# Redesigning a minibinder for a DinB-like protein

The target was a DinB-like domain-containing protein from Dictyobacter.

Target sequence: MLTTLEHVQAILSTTPERWQRLVSTLPADLLSRQPAPGEWSALGCLQHILNAERALFPVRVHSFLDGQNFTDFDPQQRIEDADLQTPEQQVAAFTRYRQENLTMIAQLKEKDLQRTVQHPKLGTVCLAQMLRTWAAHDLNHTVQAERALMQPFIVDCGPWHTFFKDHEVDGAQA

Starting binder: MRRLTRESYEELLRQLAEIDDSLEVLIRSGRADQIPASQLVQYIRAGLLSEEELAGYFVFAGRPEELLARVARRARR

Predicted structure:
């Protein structure tokens, strides 16, 4: 039976190859297509997880390891956007950050998962919860990207449309 | 009717970002105008965002009024 730490590592290990396949295979116009007004394209999802991989989750893990409570979020404290121009560059950067982060996670011990810090709004949180959140975040934006890719096909698939209604994004067009 | 100031708009974003990790990254990357419509609907349904606050967000983020109407309609369904 695998531990929580092993499950998180397994999930996080799948993401780079998934995106490498999508980016290397799919036409650019499908990758960049917004599925509906105000919704992200698949590439928008990739850009977002790249920024989180670089600037959010590893920082939070180190806060637990250092015993440093989370501070109030300052919206004026900017981070550099992952300003990489091609999808291939974005996937390559994401892959490097994920490799670094998986190396860090592999050094954690099960006892580390009980480490806690104070979140200014959520109260006491532990490292196990943060790692589960990281894996859930990864999968959430994977599903969002797949739903975005799906829309031109399900909107105009004729009599089969009823089987995909739960995945239709409001305002989607073929 | 109460209107959002820039200060109260920034406080609203801060409060949401303290709960939603994805939003923290989005705001700090200068992409507060890119919160997904579906996410805004979830904030309203969860009681984290009022319709008045939503309207103010659209003004300050510079997002289209027709999208505001769509989000509000979806949130009521």
């Amino acid at each position: 039976m695998l531990t929580t730490l092993e499950h998180v590592q397994a999930i996080l290990s799948t993401t780079p190859e998934r995106w490498q396949r999508l980016v290397s295979t799919l036409p650019a116009d499908l990758l960049s297509r917004q599925p509906a007004p105000g919704e992200w394209s698949a590439l928008g999802c990739l850009q977002h997880i790249l920024n989180a991989e670089r600037a959010l989750f590893p920082v939070r893990v180190h806060s637990f390891l250092d015993g440093q409570n989370f501070t109030d979020f300052d919206p004026q404290q900017r981070i550099e956007d992952a300003d990489l121009q091609t999808p291939e560059q974005q996937v390559a950067a994401f892959t490097r950050y994920r490799q670094e982060n998986l190396t860090m996670i592999a050094q954690l011990k099960e006892k580390d998962l009980q480490r806690t810090v104070q979140h200014p709004k959520l109260g006491t949180v532990c490292l196990a919860q943060m790692l589960r959140t990281w894996a859930a975040h990864d999968l959430n934006h994977t599903v969002q990207a797949e739903r975005a890719l799906m829309q031109p096909f399900i909107v105009d698939c004729g009599p089969w449309h009823t089987f995909f209604k739960d995945h239709e994004v409001d305002g989607a067009q073929a | 009717m109460r209107r959002l100031t820039r200060e109260s708009y920034e406080e609203l974003l801060r409060q949401l970002a303290e709960i939603d990790d994805s939003l923290e990254v989005l705001i700090r990357s200068g992409r507060a105008d890119q919160i997904p419509a579906s996410q805004l609907v979830q904030y309203i349904r969860a009681g984290l965002l009022s319709e008045e606050e939503l309207a103010g967000y659209f003004v300050f983020a510079g997002r289209p009024e027709e999208l505001l109407a769509r989000v509000a309609r979806r949130a009521r369904r």

Every structure and outcome here is a computational prediction, with no assay behind it.

## Variant 1

Within the binder, tryptophan in place of Asp21 and histidine in place of Pro36 sharply decreased predicted affinity. Asp21, in helix 2, had touched the target's Leu56 and formed a salt bridge with its Arg60, while the Pro36 loop had rested against target Trp40. The variant had no reliable docked position. Tryptophan may have been too bulky, but either substitution could have been responsible.

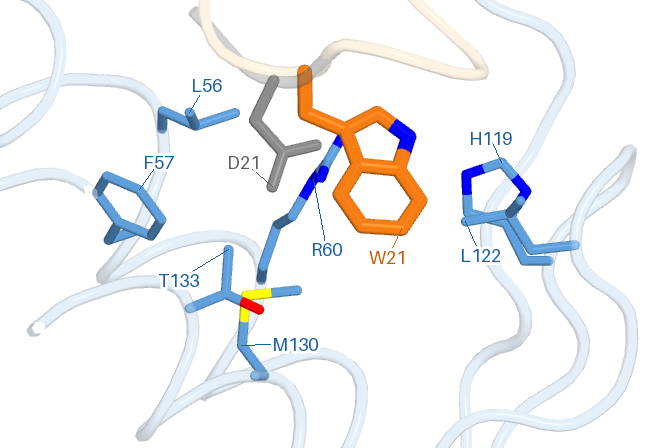
Tryptophan in place of Asp21, overlaid on the earlier pose near target Leu56 and Arg60, with the old side chain gray, the new orange and target residues blue. Here and below, any dashes link polar atoms that lie close in one sampled model; the text counts only contacts that most of the models share.

## Variant 2

With glutamate in place of Ser22 and leucine in place of Val25, the binder was predicted to bind better. Glu22 kept serine's hydrogen bonds to target His48, His137 and His141 and also pressed against His48. Leu25 stayed against target His48, Asn51 and Ala52 but left Leu56. A carboxylate may suit these histidines better than a hydroxyl, though neither substitution was tested alone. This became the incumbent.

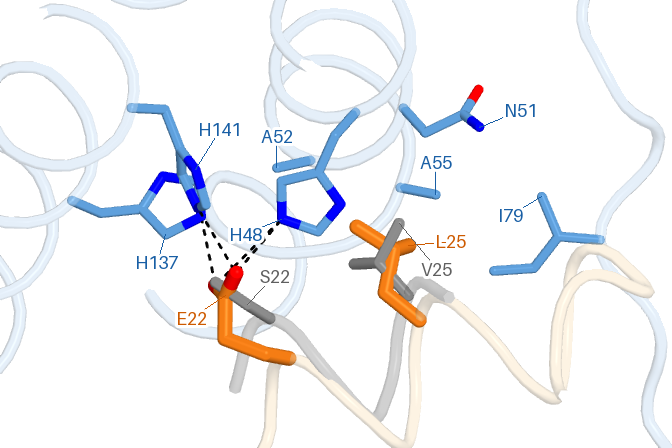
Glutamate in place of Ser22 and leucine in place of Val25, near target His48, Asn51, Ala52, His137 and His141.

## Variant 3

Leucines in place of Glu10 and Glu18, with valine in place of Ile27, appeared inconsequential for predicted binding. Leu10 reached target Pro75 and Gln76, and Val27 added target Pro75 to its Phe73 contact. Leu18, now against target Pro120, escaped a like-charge approach to Asp72 but surrendered a salt bridge with Lys121. Gains and losses may have cancelled, and the incumbent stayed.

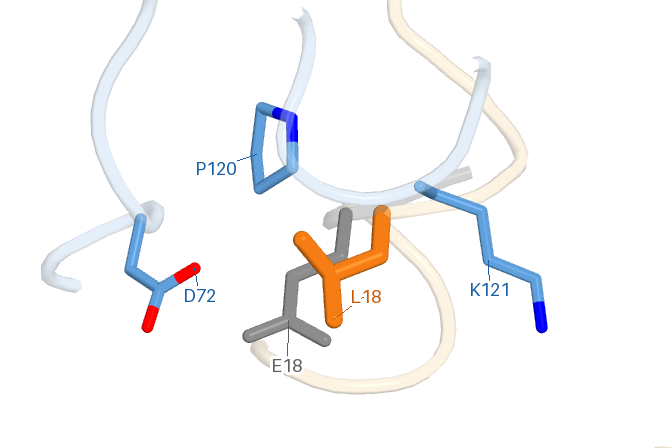
Leucine in place of Glu18, near target Asp72, Pro120 and Lys121.

## Variant 4

Aspartates in place of Glu18 and Glu22, lysine in place of Arg63 and methionine in place of Arg77 left predicted affinity essentially unaltered. Asp22 still bonded to the target's histidines, suggesting that either acid fitted, and Asp18 remained near target Asp72. Arg63 had only grazed the target, and Arg77's salt bridge to target Asp170 vanished without evident cost. Nothing was carried forward.

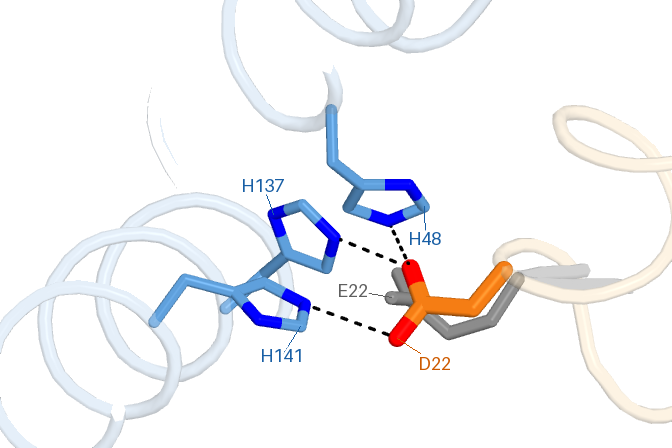
Aspartate in place of Glu22, beside target His48, His137 and His141.

## Variant 5

Given glutamate in place of Leu25 and proline in place of Arg70, the binder was expected to bind worse. Glu25 left target His48 and Ala52, touching Asn51 and Phe73 as the pose shifted, and binder Arg28 lost its hydrogen bonds to the target's backbone. Burying a charge was probably costly, although proline could also have disturbed helix 5, where Arg70 had made only glancing contact. The incumbent stood.

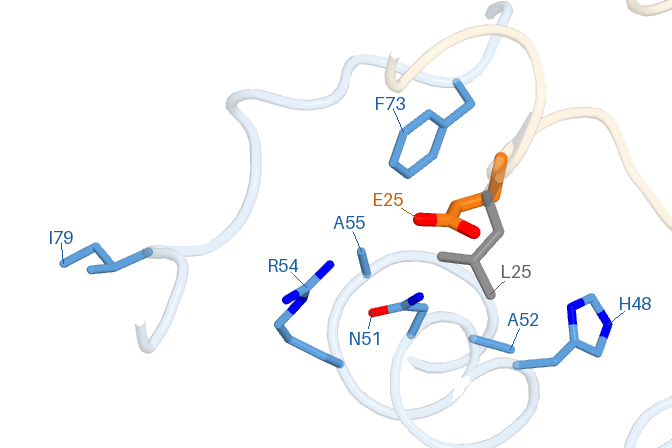
Glutamate in place of Leu25, among target His48, Asn51, Ala52 and Phe73.

## Variant 6

Leucine in place of Glu18, aspartate in place of Glu22, valine in place of Ile27 and threonine in place of Ser29 together appeared beneficial to predicted binding. Leu18 lay against target Asp72, removing the charge conflict, and its backbone bonded to target His119. Asp22 held the histidines, Val27 added target Pro75, and Thr29, like serine, only skimmed the surface. All but Thr29 had featured in neutral variants, so the combination may have mattered. This became the incumbent.

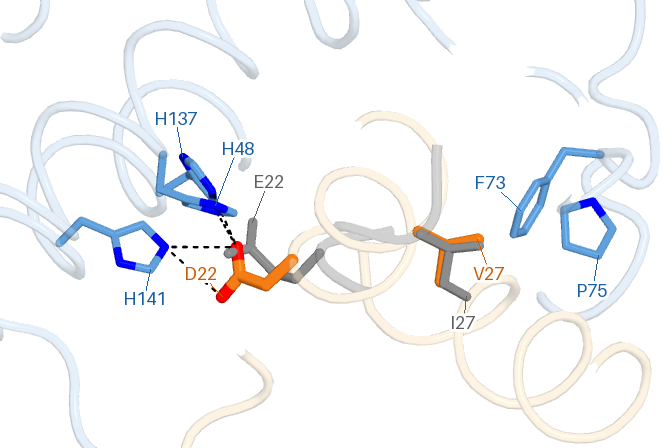
Aspartate in place of Glu22 and valine in place of Ile27, with target His48, His137, His141, Phe73 and Pro75.

## Variant 7

Phenylalanine in place of Ala17, tyrosine in place of Glu24, lysine in place of Pro36 and glycine in place of Ala37 greatly decreased predicted affinity. No dependable binding arrangement emerged. Ala17 and Glu24 had both flanked target Phe73, where aromatic rings may not have fitted, and Glu24 had paired with target Arg60. Pro36 and Ala37 had met target Trp40 and Gly38, so loosening that segment was another possible cause. The incumbent remained.

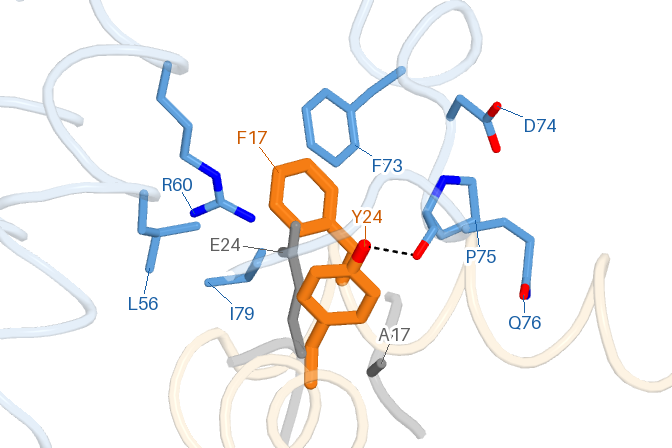
Phenylalanine in place of Ala17 and tyrosine in place of Glu24, near target Leu56, Arg60 and Phe73.

## Variant 8

With leucine in place of Glu10, proline in place of Asp21 and arginine in place of Gln42, the binder was modelled to bind better. Leu10 traded a hydrogen bond to target Gln76 for close contact with Pro75 and Gln76. Pro21 gave up the salt bridge to target Arg60 and only brushed Leu56 and Thr133, while position 42 still made no lasting contact. Proline may have steadied the start of helix 2, though its effect was not isolated. All these substitutions entered the incumbent.

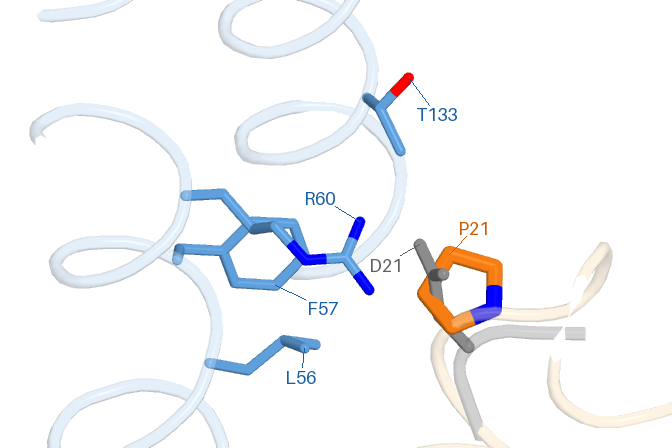
Proline in place of Asp21, near target Leu56, Arg60 and Thr133.

## Variant 9

Glutamine in place of Arg14, aspartate in place of Glu24 and lysine in place of Arg31 made no clear difference to predicted binding. Gln14 lost the salt bridge to target Asp72 but still covered Phe73 and Pro75. Asp24 and Lys31 preserved salt bridges to target Arg60 and Asp81, respectively, although Lys31 let go of Gln47. Conserving those charges may have sufficed. The incumbent was retained.

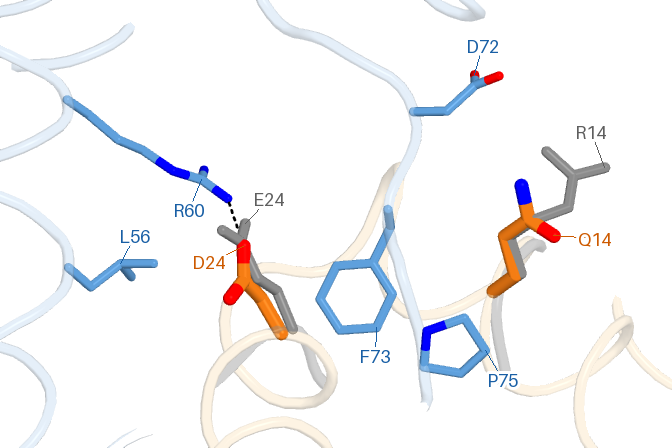
Glutamine in place of Arg14 and aspartate in place of Glu24, with target Arg60, Asp72, Phe73 and Pro75.

## Variant 10

Leucine in place of Arg14, aspartate in place of Gly30, histidine in place of Gln34 and isoleucine in place of Arg63 cut predicted affinity steeply. Leu14 lost the salt bridge to target Asp72, but so had Gln14, harmlessly. Asp30 gained one with target Arg78, His34 kept its backbone bond to target Trp40, and Ile63 made no stable contact. Binder Leu10 and Val27 both left target Pro75, perhaps because replacing the flexible glycine strained its loop. The variant was dropped.

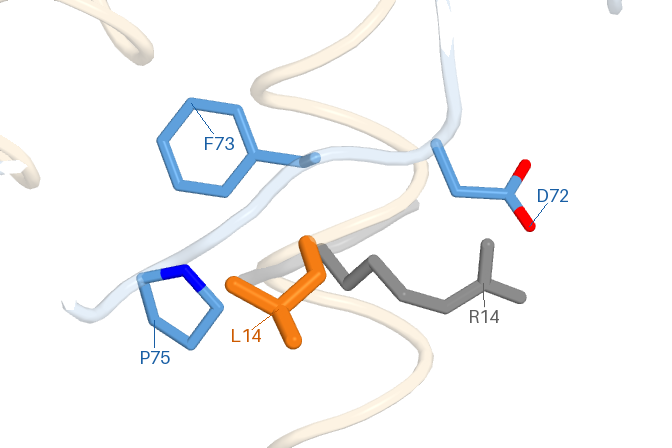
Leucine in place of Arg14, beside target Asp72, Phe73 and Pro75.

## Variant 11

With glutamate in place of Leu18, valine in place of Ile19, isoleucine in place of Leu25 and serine in place of Arg28, the binder was predicted to bind far worse. Ser28 lost arginine's contacts with target Phe73 and Ile79, including the backbone bond. Glu18 also left target Phe73, and Val19 slipped from target Leu122 toward His119, while Ile25 kept leucine's contacts. Uncovering Phe73 was a plausible cause, and the incumbent held.

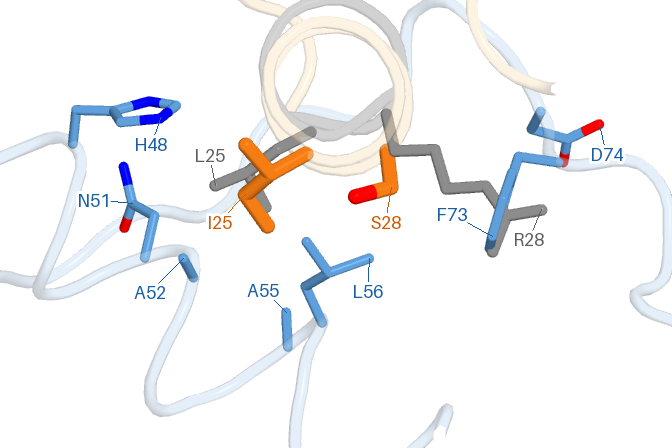
Isoleucine in place of Leu25 and serine in place of Arg28, near target His48, Asn51, Ala52 and Phe73.

## Variant 12

Isoleucine in place of Leu18, glutamine in place of Arg28 and proline in place of Gly30 appeared highly detrimental to predicted binding. Ile18 moved from target Asp72 and Phe73 to Lys121, but Gln28 kept arginine's contacts and Pro30 settled against target Arg78. The contacts did not readily explain so large a loss, though glycine's backbone freedom may again have mattered. Nothing was kept.

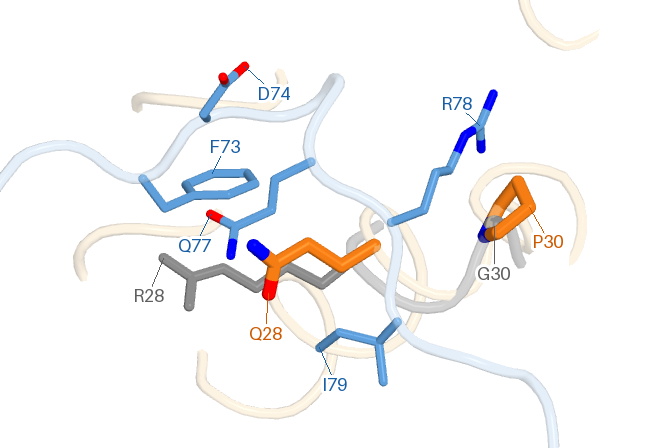
Glutamine in place of Arg28 and proline in place of Gly30, near target Phe73, Arg78 and Ile79.

## Variant 13

Alanine in place of Leu13 and asparagine in place of Leu25 markedly decreased predicted affinity. Asn25 kept leucine's neighbours and even hydrogen-bonded to target His48, yet that may not have repaid the cost of burying an amide. Leu13 had only grazed target Phe73 and Pro75, and alanine lost even that. The incumbent was unchanged.

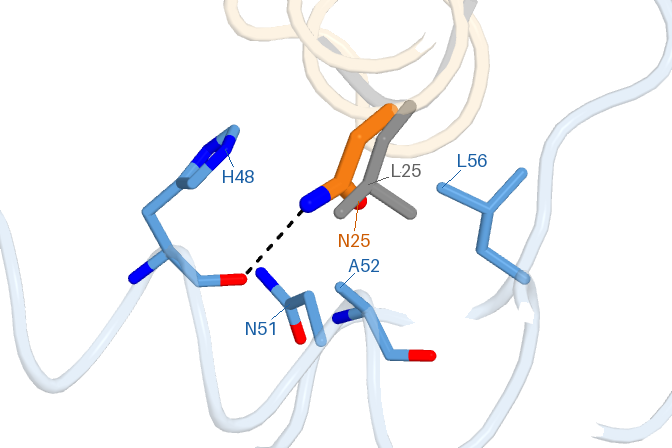
Asparagine in place of Leu25, against target His48, Asn51 and Ala52.

## Variant 14

With lysine in place of Arg14 and tryptophan in place of Ile19, the binder was expected to bind about equally well. Lys14 reproduced arginine's contacts with target Asp72, Phe73 and Pro75. Trp19 stayed against target Lys121 but lost Leu122, suggesting room for bulk with little reward. The incumbent stayed.

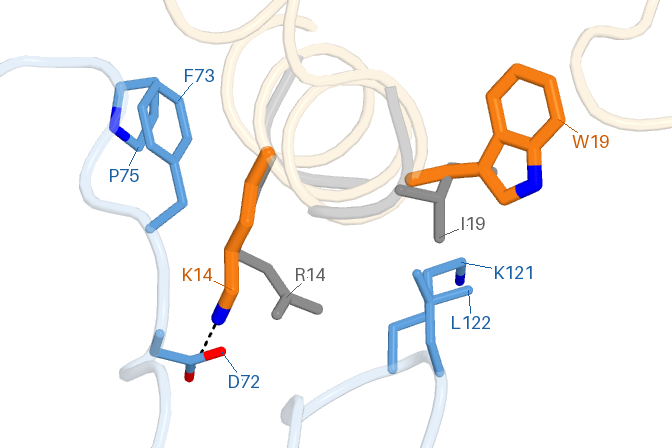
Lysine in place of Arg14 and tryptophan in place of Ile19, near target Asp72, Phe73, Lys121 and Leu122.

## Variant 15

Isoleucine in place of Val27, asparagines in place of Gln34 and Ala37, and phenylalanine in place of Tyr43 appeared very damaging to predicted binding. Asn34 kept the backbone bond to target Trp40, Asn37 added hydrogen bonds to target Pro37 and Glu39, and position 43 remained outside the interface. However, binder Ile27 and Leu10 lost target Pro75, and binder Arg14 lost target Asp72. The new bonds may have come at the expense of fit elsewhere. The variant was set aside.

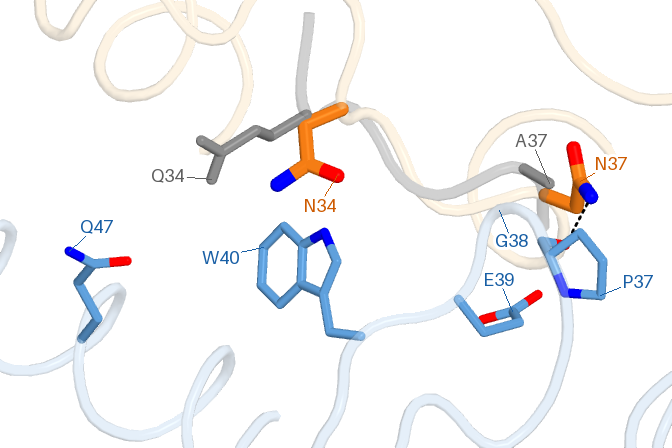
Asparagines in place of Gln34 and Ala37, along target Pro37, Gly38, Glu39 and Trp40.

## Variant 16

Glutamate in place of Leu18, serine in place of Asp22 and isoleucine in place of Val27 decreased predicted affinity. Ser22 no longer held the target's histidines, though serine had done so in the starting design. Glu18 exchanged target Asp72, Phe73 and His119 for a salt bridge with Lys121, while Ile27 kept valine's contacts. Losing the histidine bonds probably contributed, and the incumbent stood.

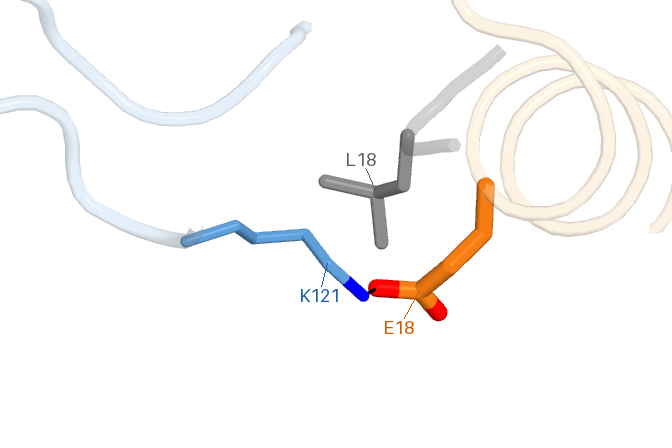
Glutamate in place of Leu18 near target Lys121, with the old binder overlaid on the new pose.

## The best design

Variant 8 was the best overall, with a confidently modelled interface and far better predicted binding than the start. It had acquired Leu10, Leu18, Pro21, Asp22, Leu25, Val27, Thr29 and Arg42.

Final sequence: MRRLTRESYLELLRQLALIDPDLELLVRTGRADQIPASQLVRYIRAGLLSEEELAGYFVFAGRPEELLARVARRARR

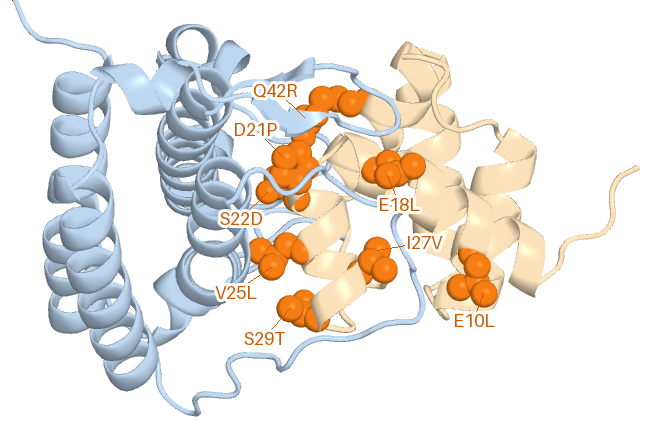
The final complex, with the target pale blue, the binder pale orange and side chains that differ from the start as orange spheres.

## What the target wants

Helices 1 and 2 carried most of the interface. The predictions favored an acid at binder position 22, facing target His48, His137 and His141, and leucine at 25, against target His48, Asn51 and Ala52. They also favored covering the target's Phe73 and Pro75 region with binder Leu10, Ala17, Leu18, Val27 and the long Arg28. Around these sat an acid at 24 for target Arg60, a base at 31 for target Asp81, and a compact proline at 21. Binder positions 14 and 19 were more forgiving.

The predictions argued against polar residues at binder position 25, aromatic bulk at 17, 21 or 24, and replacing Arg28, Gly30, Pro36 or Ala37, though each warning came from combined substitutions. Extra hydrogen bonds or salt bridges did not guarantee better predicted binding, and several variants that gained them fell well behind.